Student: The target is an SCP2 sterol-binding domain-containing protein from a Deltaproteobacteria bacterium: MAEPLSVKPIFEAMPFSLNKEAVKEAAAVYQFNLSGEGGGQFVVAIKNGACTVQEGVTPAPDATISAAAADYLSVVTGAVPFGLAYINGRLKVEGDLRLVLRLGTYFAPQS

The starting antibody Fv, numbered sequentially along each chain, is: VH: EVQLQESGPSLVKPSQTLSLTCSVTGDSVTIVAWNWIRKFPGNKLEYMGYILSDDIIFYNPSLESRISITRDTSKNQYYLQLNSVTTEDTATYFCARNGGFLAFVYWGQGTTLTVSS VL: QAVVTQESALTTSPGETVTLTCRSSTGAVTIFNDANWVQEKPDHLFTGLIGGTSNRLPGVPARFSGSLIGDKAALTITGAQTEDEAIYFCALAYDPLRVFGGGTKLTVL

Predicted starting complex, target first:
Amino acid sequence: MAEPLSVKPIFEAMPFSLNKEAVKEAAAVYQFNLSGEGGGQFVVAIKNGACTVQEGVTPAPDATISAAAADYLSVVTGAVPFGLAYINGRLKVEGDLRLVLRLGTYFAPQS
Amino acid sequence: EVQLQESGPSLVKPSQTLSLTCSVTGDSVTIVAWNWIRKFPGNKLEYMGYILSDDIIFYNPSLESRISITRDTSKNQYYLQLNSVTTEDTATYFCARNGGFLAFVYWGQGTTLTVSS
Amino acid sequence: QAVVTQESALTTSPGETVTLTCRSSTGAVTIFNDANWVQEKPDHLFTGLIGGTSNRLPGVPARFSGSLIGDKAALTITGAQTEDEAIYFCALAYDPLRVFGGGTKLTVL
Repeated sequence: MAEPLSVKPIFEAMPFSLNKEAVKEAAAVYQFNLSGEGGGQFVVAIKNGACTVQEGVTPAPDATISAAAADYLSVVTGAVPFGLAYINGRLKVEGDLRLVLRLGTYFAPQS
Repeated sequence: EVQLQESGPSLVKPSQTLSLTCSVTGDSVTIVAWNWIRKFPGNKLEYMGYILSDDIIFYNPSLESRISITRDTSKNQYYLQLNSVTTEDTATYFCARNGGFLAFVYWGQGTTLTVSS
Repeated sequence: QAVVTQESALTTSPGETVTLTCRSSTGAVTIFNDANWVQEKPDHLFTGLIGGTSNRLPGVPARFSGSLIGDKAALTITGAQTEDEAIYFCALAYDPLRVFGGGTKLTVL
């Protein structure tokens, strides 16, 4: 039975789920550090109306998001609002929090 | 494109278990949260809970002792069980699917269940 | 448990702008309450309108917008149409329970 706890498919889908109007003037590099089963490290770059995703780390992200993989999955699927996860410490942000708050708007609900 | 259809009995006796199925067509997204909501007579809505995976499930604390939400991904179906029902559980029951980080994007047509002796 | 309060009924006319509000018993509504708006038409036809306070959901007409106004979440219909006659519910998130308001019956005459 497949385990739906992996974050990798979510990241692989991001370039194809982009709300082009919302990202028209967006430019940011995000580092994700997602711990536990099904997690990983991912770099998401948004620039010129496009999104790229690579596994690994970058030396100078504009923001870093850290969470347990299960908590991240709960947030990106709308089960748990981002703001509540953040203020309750289930999701940590380093760097520009405003860029992280805007990130959700870039990936409008076609997926 | 995405369509949700609730099904189950329309009448259940007090103290029995209510069991409902949400059948999904037109969608193969594998990582998405599914919600159960009910509407009582008098237009009152209650959020019952969600399932994201077999290991990530939330129940409204008011129902926690009686509710179970499960799924069968091979059938693309989501299930609601509510034990020990009373007439106060009479409602129209809906499944609703999130879309990305946004809640309640797609709704089923609802199924009305009456609890009566 | 938190109580979410909405106007019980509002009346508007075609072409008018109407604003529905959503208040929390626990204090001011903020972006952390993740306000959600849904429309119910006859025969239990529910349609999601707004999520995350201000994000218009797929297929929702541009006349619908969500915002925070003062201490409340708000749904604004700019240029109401007769087909907008419906019951509108808001939902607010409270770690991680979502609580629905009592609904606003909007009449368009």

Tutor: All structures and effects on binding here come from computed models of the complex, not from measurements.

Student: What happens with heavy D55R and F101Y together?

Tutor: Heavy D55, in CDR-H2, has no stable contact. Heavy F101, in CDR-H3, rests against target V76 and G104 and makes a backbone hydrogen bond with V76. The pair is predicted to diminish binding sharply. No reliable pose emerges, and the two effects cannot be separated.

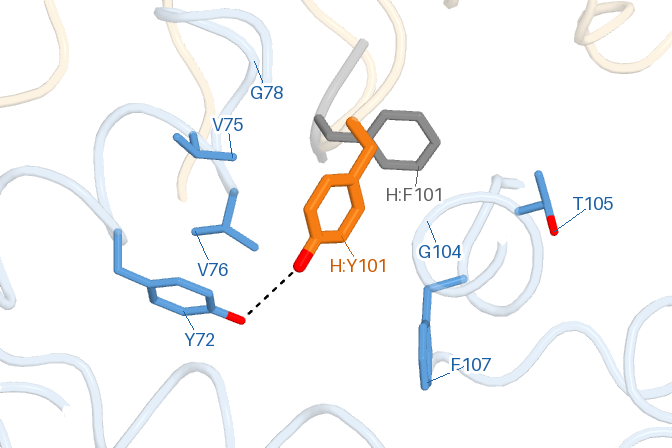
Heavy F101Y near target V75, V76 and G104, with the old side chain gray, the new one orange and the target blue. The close-ups each come from a single predicted structure, whose polar contacts are dashed; the text counts only contacts that most of the models share.

Student: And heavy F101Y with light F32L?

Tutor: Light F32, in CDR-L1, lies against target G83 and I87, so both edits replace interface rings. This mutant is also predicted to diminish binding greatly, leaving no trustworthy pose.

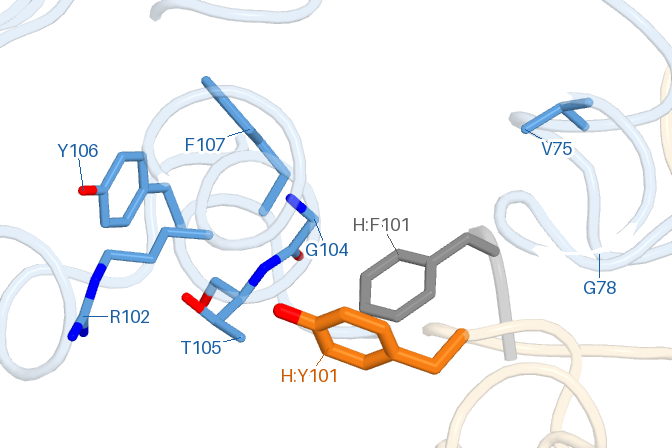
Heavy F101Y overlaid on the baseline pose, near target V75, G104 and F107.

Student: What about heavy F101Y alone?

Tutor: It adds just a hydroxyl to the ring touching target V76 and G104. That is predicted to diminish binding severely, again without a dependable pose. Perhaps the site has no room or hydrogen-bond partner for the hydroxyl. This edit could account for both earlier results.

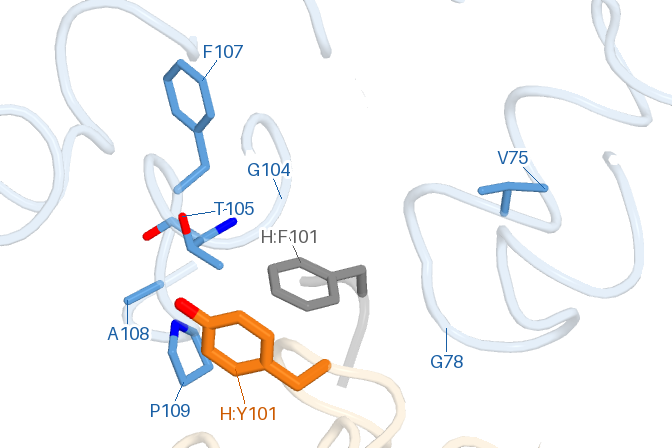
Heavy F101Y overlaid on the baseline pose, near target G78, G104 and T105.

Student: How does heavy G100S fare?

Tutor: This CDR-H3 glycine forms a backbone hydrogen bond with target G78. Serine is predicted to diminish binding substantially, and the placement becomes uncertain. It may disturb the loop while offering little in return.

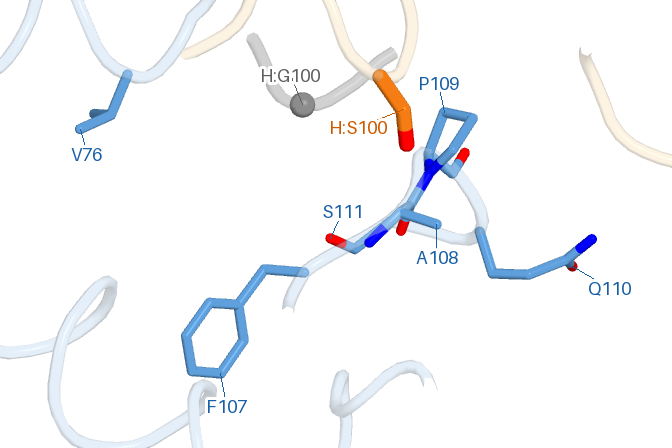
Heavy G100S overlaid on the baseline pose, near target V76, F107 and Q110.

Student: And heavy A33H?

Tutor: Heavy A33, in CDR-H1, only grazes target T77 and A79. Histidine is predicted to diminish binding steeply. There is no reliable pose to inspect, but a ring may crowd this close approach.

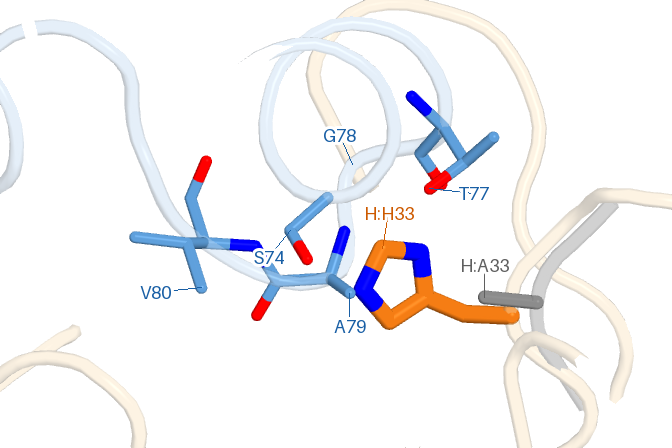
Heavy A33H overlaid on the baseline pose, near target T77, G78 and A79.

Student: Suppose heavy F101Y comes with light D95N?

Tutor: Besides changing the ring against target V76 and G104, this neutralizes a CDR-L3 aspartate that hydrogen-bonds to target N88. The mutant is predicted to diminish binding greatly and yields no dependable pose. Tyrosine does that alone, so we learn little about light D95N.

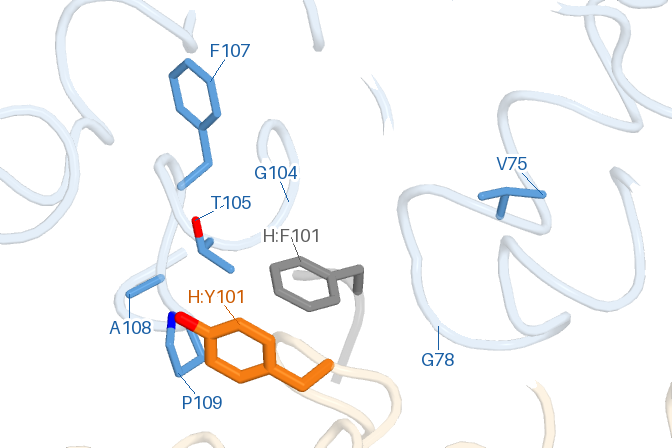
Heavy F101Y overlaid on the baseline pose, near target G104, F107 and P109.

Student: What does heavy G100F do?

Tutor: It replaces the glycine bonded to target G78, and is predicted to boost binding. That bond disappears, but the ring meets target I10, M14, S17, V76, F107 and Q110. Heavy F101 also gains target V75 and L103, while heavy L102 loses its packing on target P109. Burying this largely hydrophobic patch probably repays the change in a way serine cannot. This becomes the baseline.

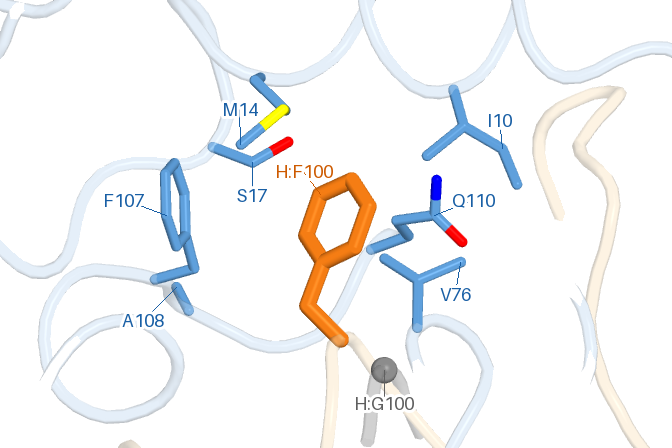
Heavy G100F among target I10, M14, S17, V76, F107 and Q110.

Student: And heavy F101Y on this baseline?

Tutor: Heavy F101 now nestles among target V75, V76, L103 and G104, keeping its backbone bond. Once more, tyrosine is predicted to diminish binding sharply, with no credible pose. The neighboring ring apparently does not help accommodate the hydroxyl.

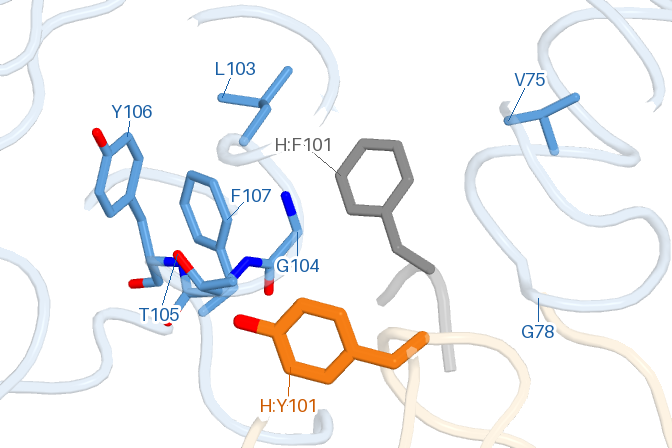
Heavy F101Y overlaid on the baseline pose, near target V75, L103 and G104.

Student: What about heavy G99S with L102Q?

Tutor: Both sit in CDR-H3. Heavy G99 brushes target V76, T77, G78 and P109, and heavy L102 skims target T77 and G78. Together the edits are predicted to boost binding. Serine settles against target P109, while glutamine lightly touches target G78 and G104, and heavy I56 loses target A70. The added proline contact may help, as may a polar group replacing a little-used leucine, but neither edit is isolated. Both join the baseline.

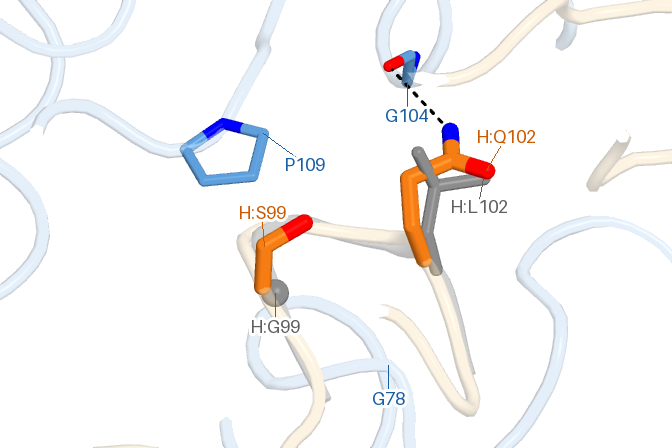
Heavy G99S and L102Q beside target G78, G104 and P109.

Student: How about light R98Y?

Tutor: This CDR-L3 arginine hydrogen-bonds to the target G78 backbone and leans on target P81. Tyrosine is predicted to leave binding essentially unchanged. It keeps the proline contact without the bond, suggesting that packing can suffice here. The baseline retains arginine.

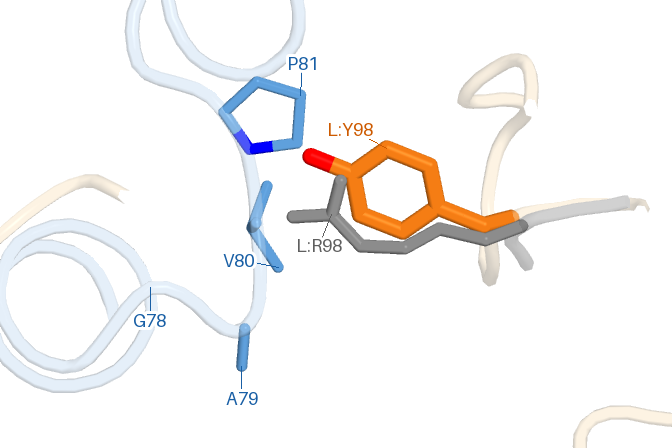
Light R98Y beside target G78, A79 and P81.

Student: And heavy S99A with A103L?

Tutor: Heavy S99 contacts target P109, and heavy A103, also in CDR-H3, just reaches target G78. This combination is predicted to diminish binding. Both contacts persist, and heavy Q102 gains a bond to the target F107 backbone. However, light A93 loses target P81 and light R98 loses its bond to target G78. The bulkier leucine might shift the light chain, though the missing hydroxyl could also matter.

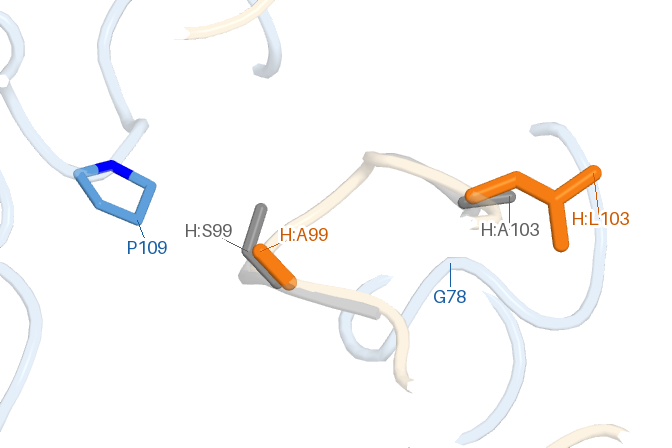
Heavy S99A and A103L near target G78 and P109.

Student: What if heavy S99M accompanies V105M?

Tutor: The serine rests on target P109, while heavy V105, further along CDR-H3, has no consistent contact. The two methionines are predicted to diminish binding. The first keeps the proline and the second finds no partner. Heavy I56 regains target A70, but heavy F100 loses target I10, so extra bulk may unsettle that ring.

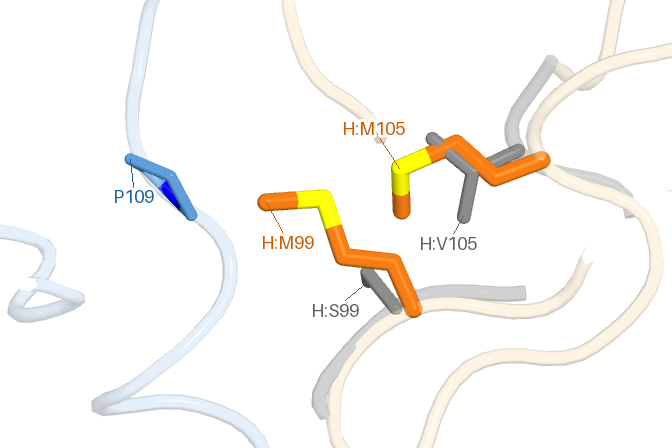
Heavy S99M and V105M with target P109.

Student: What about heavy D55R with light R56K?

Tutor: Neither heavy D55 nor light R56, in CDR-L2, touches the target steadily. The mutant is predicted to boost binding. The new arginine forms a salt bridge with target E37 and lies along target A2 and L5, while the lysine makes no lasting contact. Heavy A33, L52 and I56 gain packing on target T77, S74 and L5 respectively, though heavy I31 loses target L5. Charge pairing is the likeliest explanation, although the arginine is not isolated. Both edits enter the baseline.

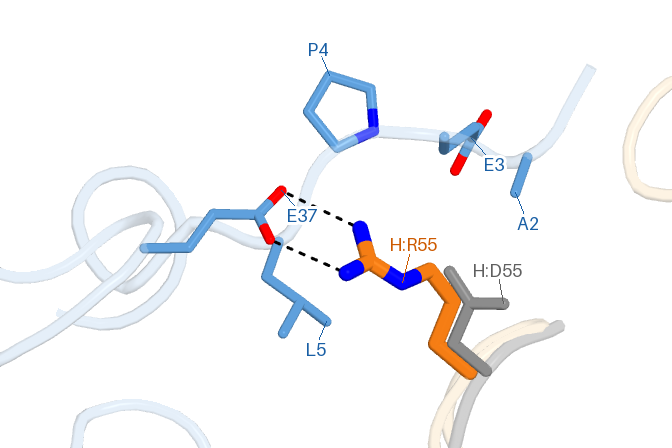
Heavy D55R beside target A2, L5 and E37.

Student: And heavy V32A with F101M?

Tutor: Heavy V32, in CDR-H1, grazes target T77. Heavy F101 contacts target V75, V76, L103, G104 and F107. These edits are predicted to diminish binding. Alanine still grazes the threonine, but methionine keeps only target V76, including the backbone bond, and G104. Heavy A33 also loses its hold on target T77 and A79. A flexible chain probably fills the site less well than a ring, though either edit could contribute.

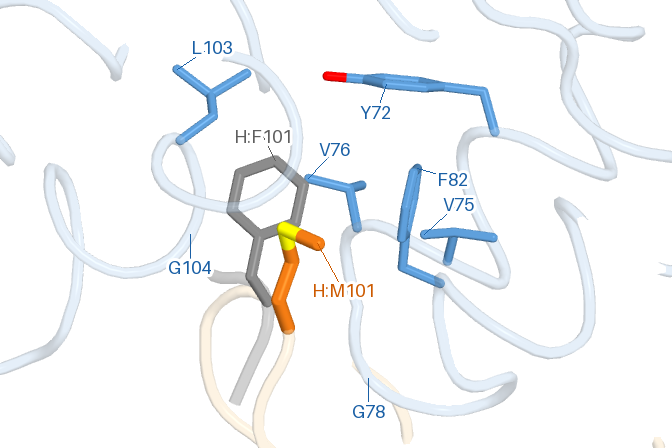
Heavy F101M near target V75, V76, L103 and G104.

Student: How do heavy D54Y and light F32K fare?

Tutor: Heavy D54, in CDR-H2, touches target A2, and light F32 covers target G83 and I87. Replacing both is predicted to diminish binding. Tyrosine contacts target E3 instead, lysine lies on target L84 and I87, and heavy L52 loses target S74. A charge may suit that hydrophobic helix surface poorly, but the effects remain entangled.

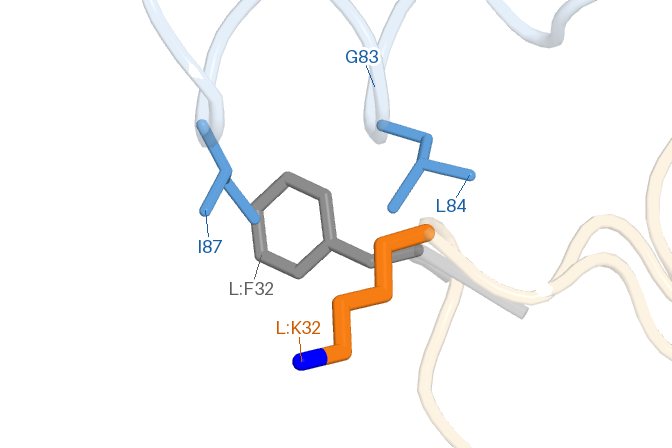
Light F32K beside target G83, L84 and I87.

Student: And heavy R55D with light D34T?

Tutor: Heavy R55 pairs with target E37 and touches target A2 and L5. Light D34, in CDR-L1, rests on target P81. This mutant is predicted to diminish binding greatly. Threonine keeps the proline contact, but aspartate loses all of the arginine's partners. Heavy L52 and I56 lose target S74 and L73, though heavy S53 gains target L5. That supports a role for the salt bridge without excluding a cost from threonine.

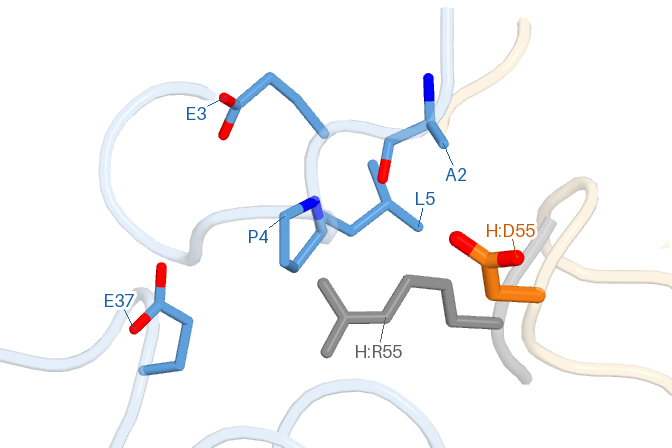
Heavy R55D near target A2, L5 and E37.

Student: Which design comes out best overall?

Tutor: The baseline carrying heavy D55R, G99S, G100F and L102Q with light R56K. It has a confidently modelled interface and is predicted to boost binding greatly over the start. Its sequence is: VH: EVQLQESGPSLVKPSQTLSLTCSVTGDSVTIVAWNWIRKFPGNKLEYMGYILSDRIIFYNPSLESRISITRDTSKNQYYLQLNSVTTEDTATYFCARNSFFQAFVYWGQGTTLTVSS VL: QAVVTQESALTTSPGETVTLTCRSSTGAVTIFNDANWVQEKPDHLFTGLIGGTSNKLPGVPARFSGSLIGDKAALTITGAQTEDEAIYFCALAYDPLRVFGGGTKLTVL

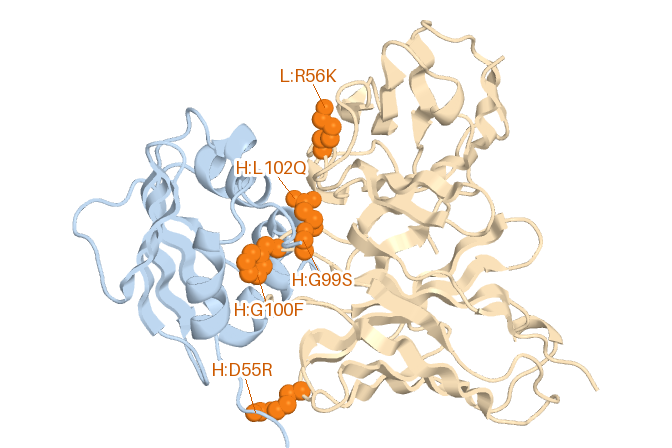
The final complex, with the target pale blue, the binder pale orange and side chains that differ from the start as orange spheres.

Student: So what does this target want from a binder?

Tutor: The predictions favor two adjacent phenylalanines in CDR-H3. Heavy F100 covers the patch around target I10, M14 and F107, while heavy F101 fits among target V75, V76, L103 and G104. Alongside them, heavy S99 and Q102 are favored as a pair, a small residue against target P109 and a polar one that finally bonds to the target G104 backbone.

Around that core, the models favor a positive side chain at heavy 55 facing target E37, a small heavy A33 beside target T77, and hydrophobic heavy L52 and I56 against target L73. Heavy N98 bonds to the backbone of target T77 and G78. Light F32 covers target I87, light D95 bonds to target N88, and light 98 accepts arginine or tyrosine against target P81.

The predictions argue most clearly against tyrosine at heavy 101, serine at heavy 100 and histidine at heavy 33. More tentatively, because the edits come in pairs, they disfavor methionine at heavy 99 or 101, leucine at heavy 103, aspartate at heavy 55 and lysine at light 32.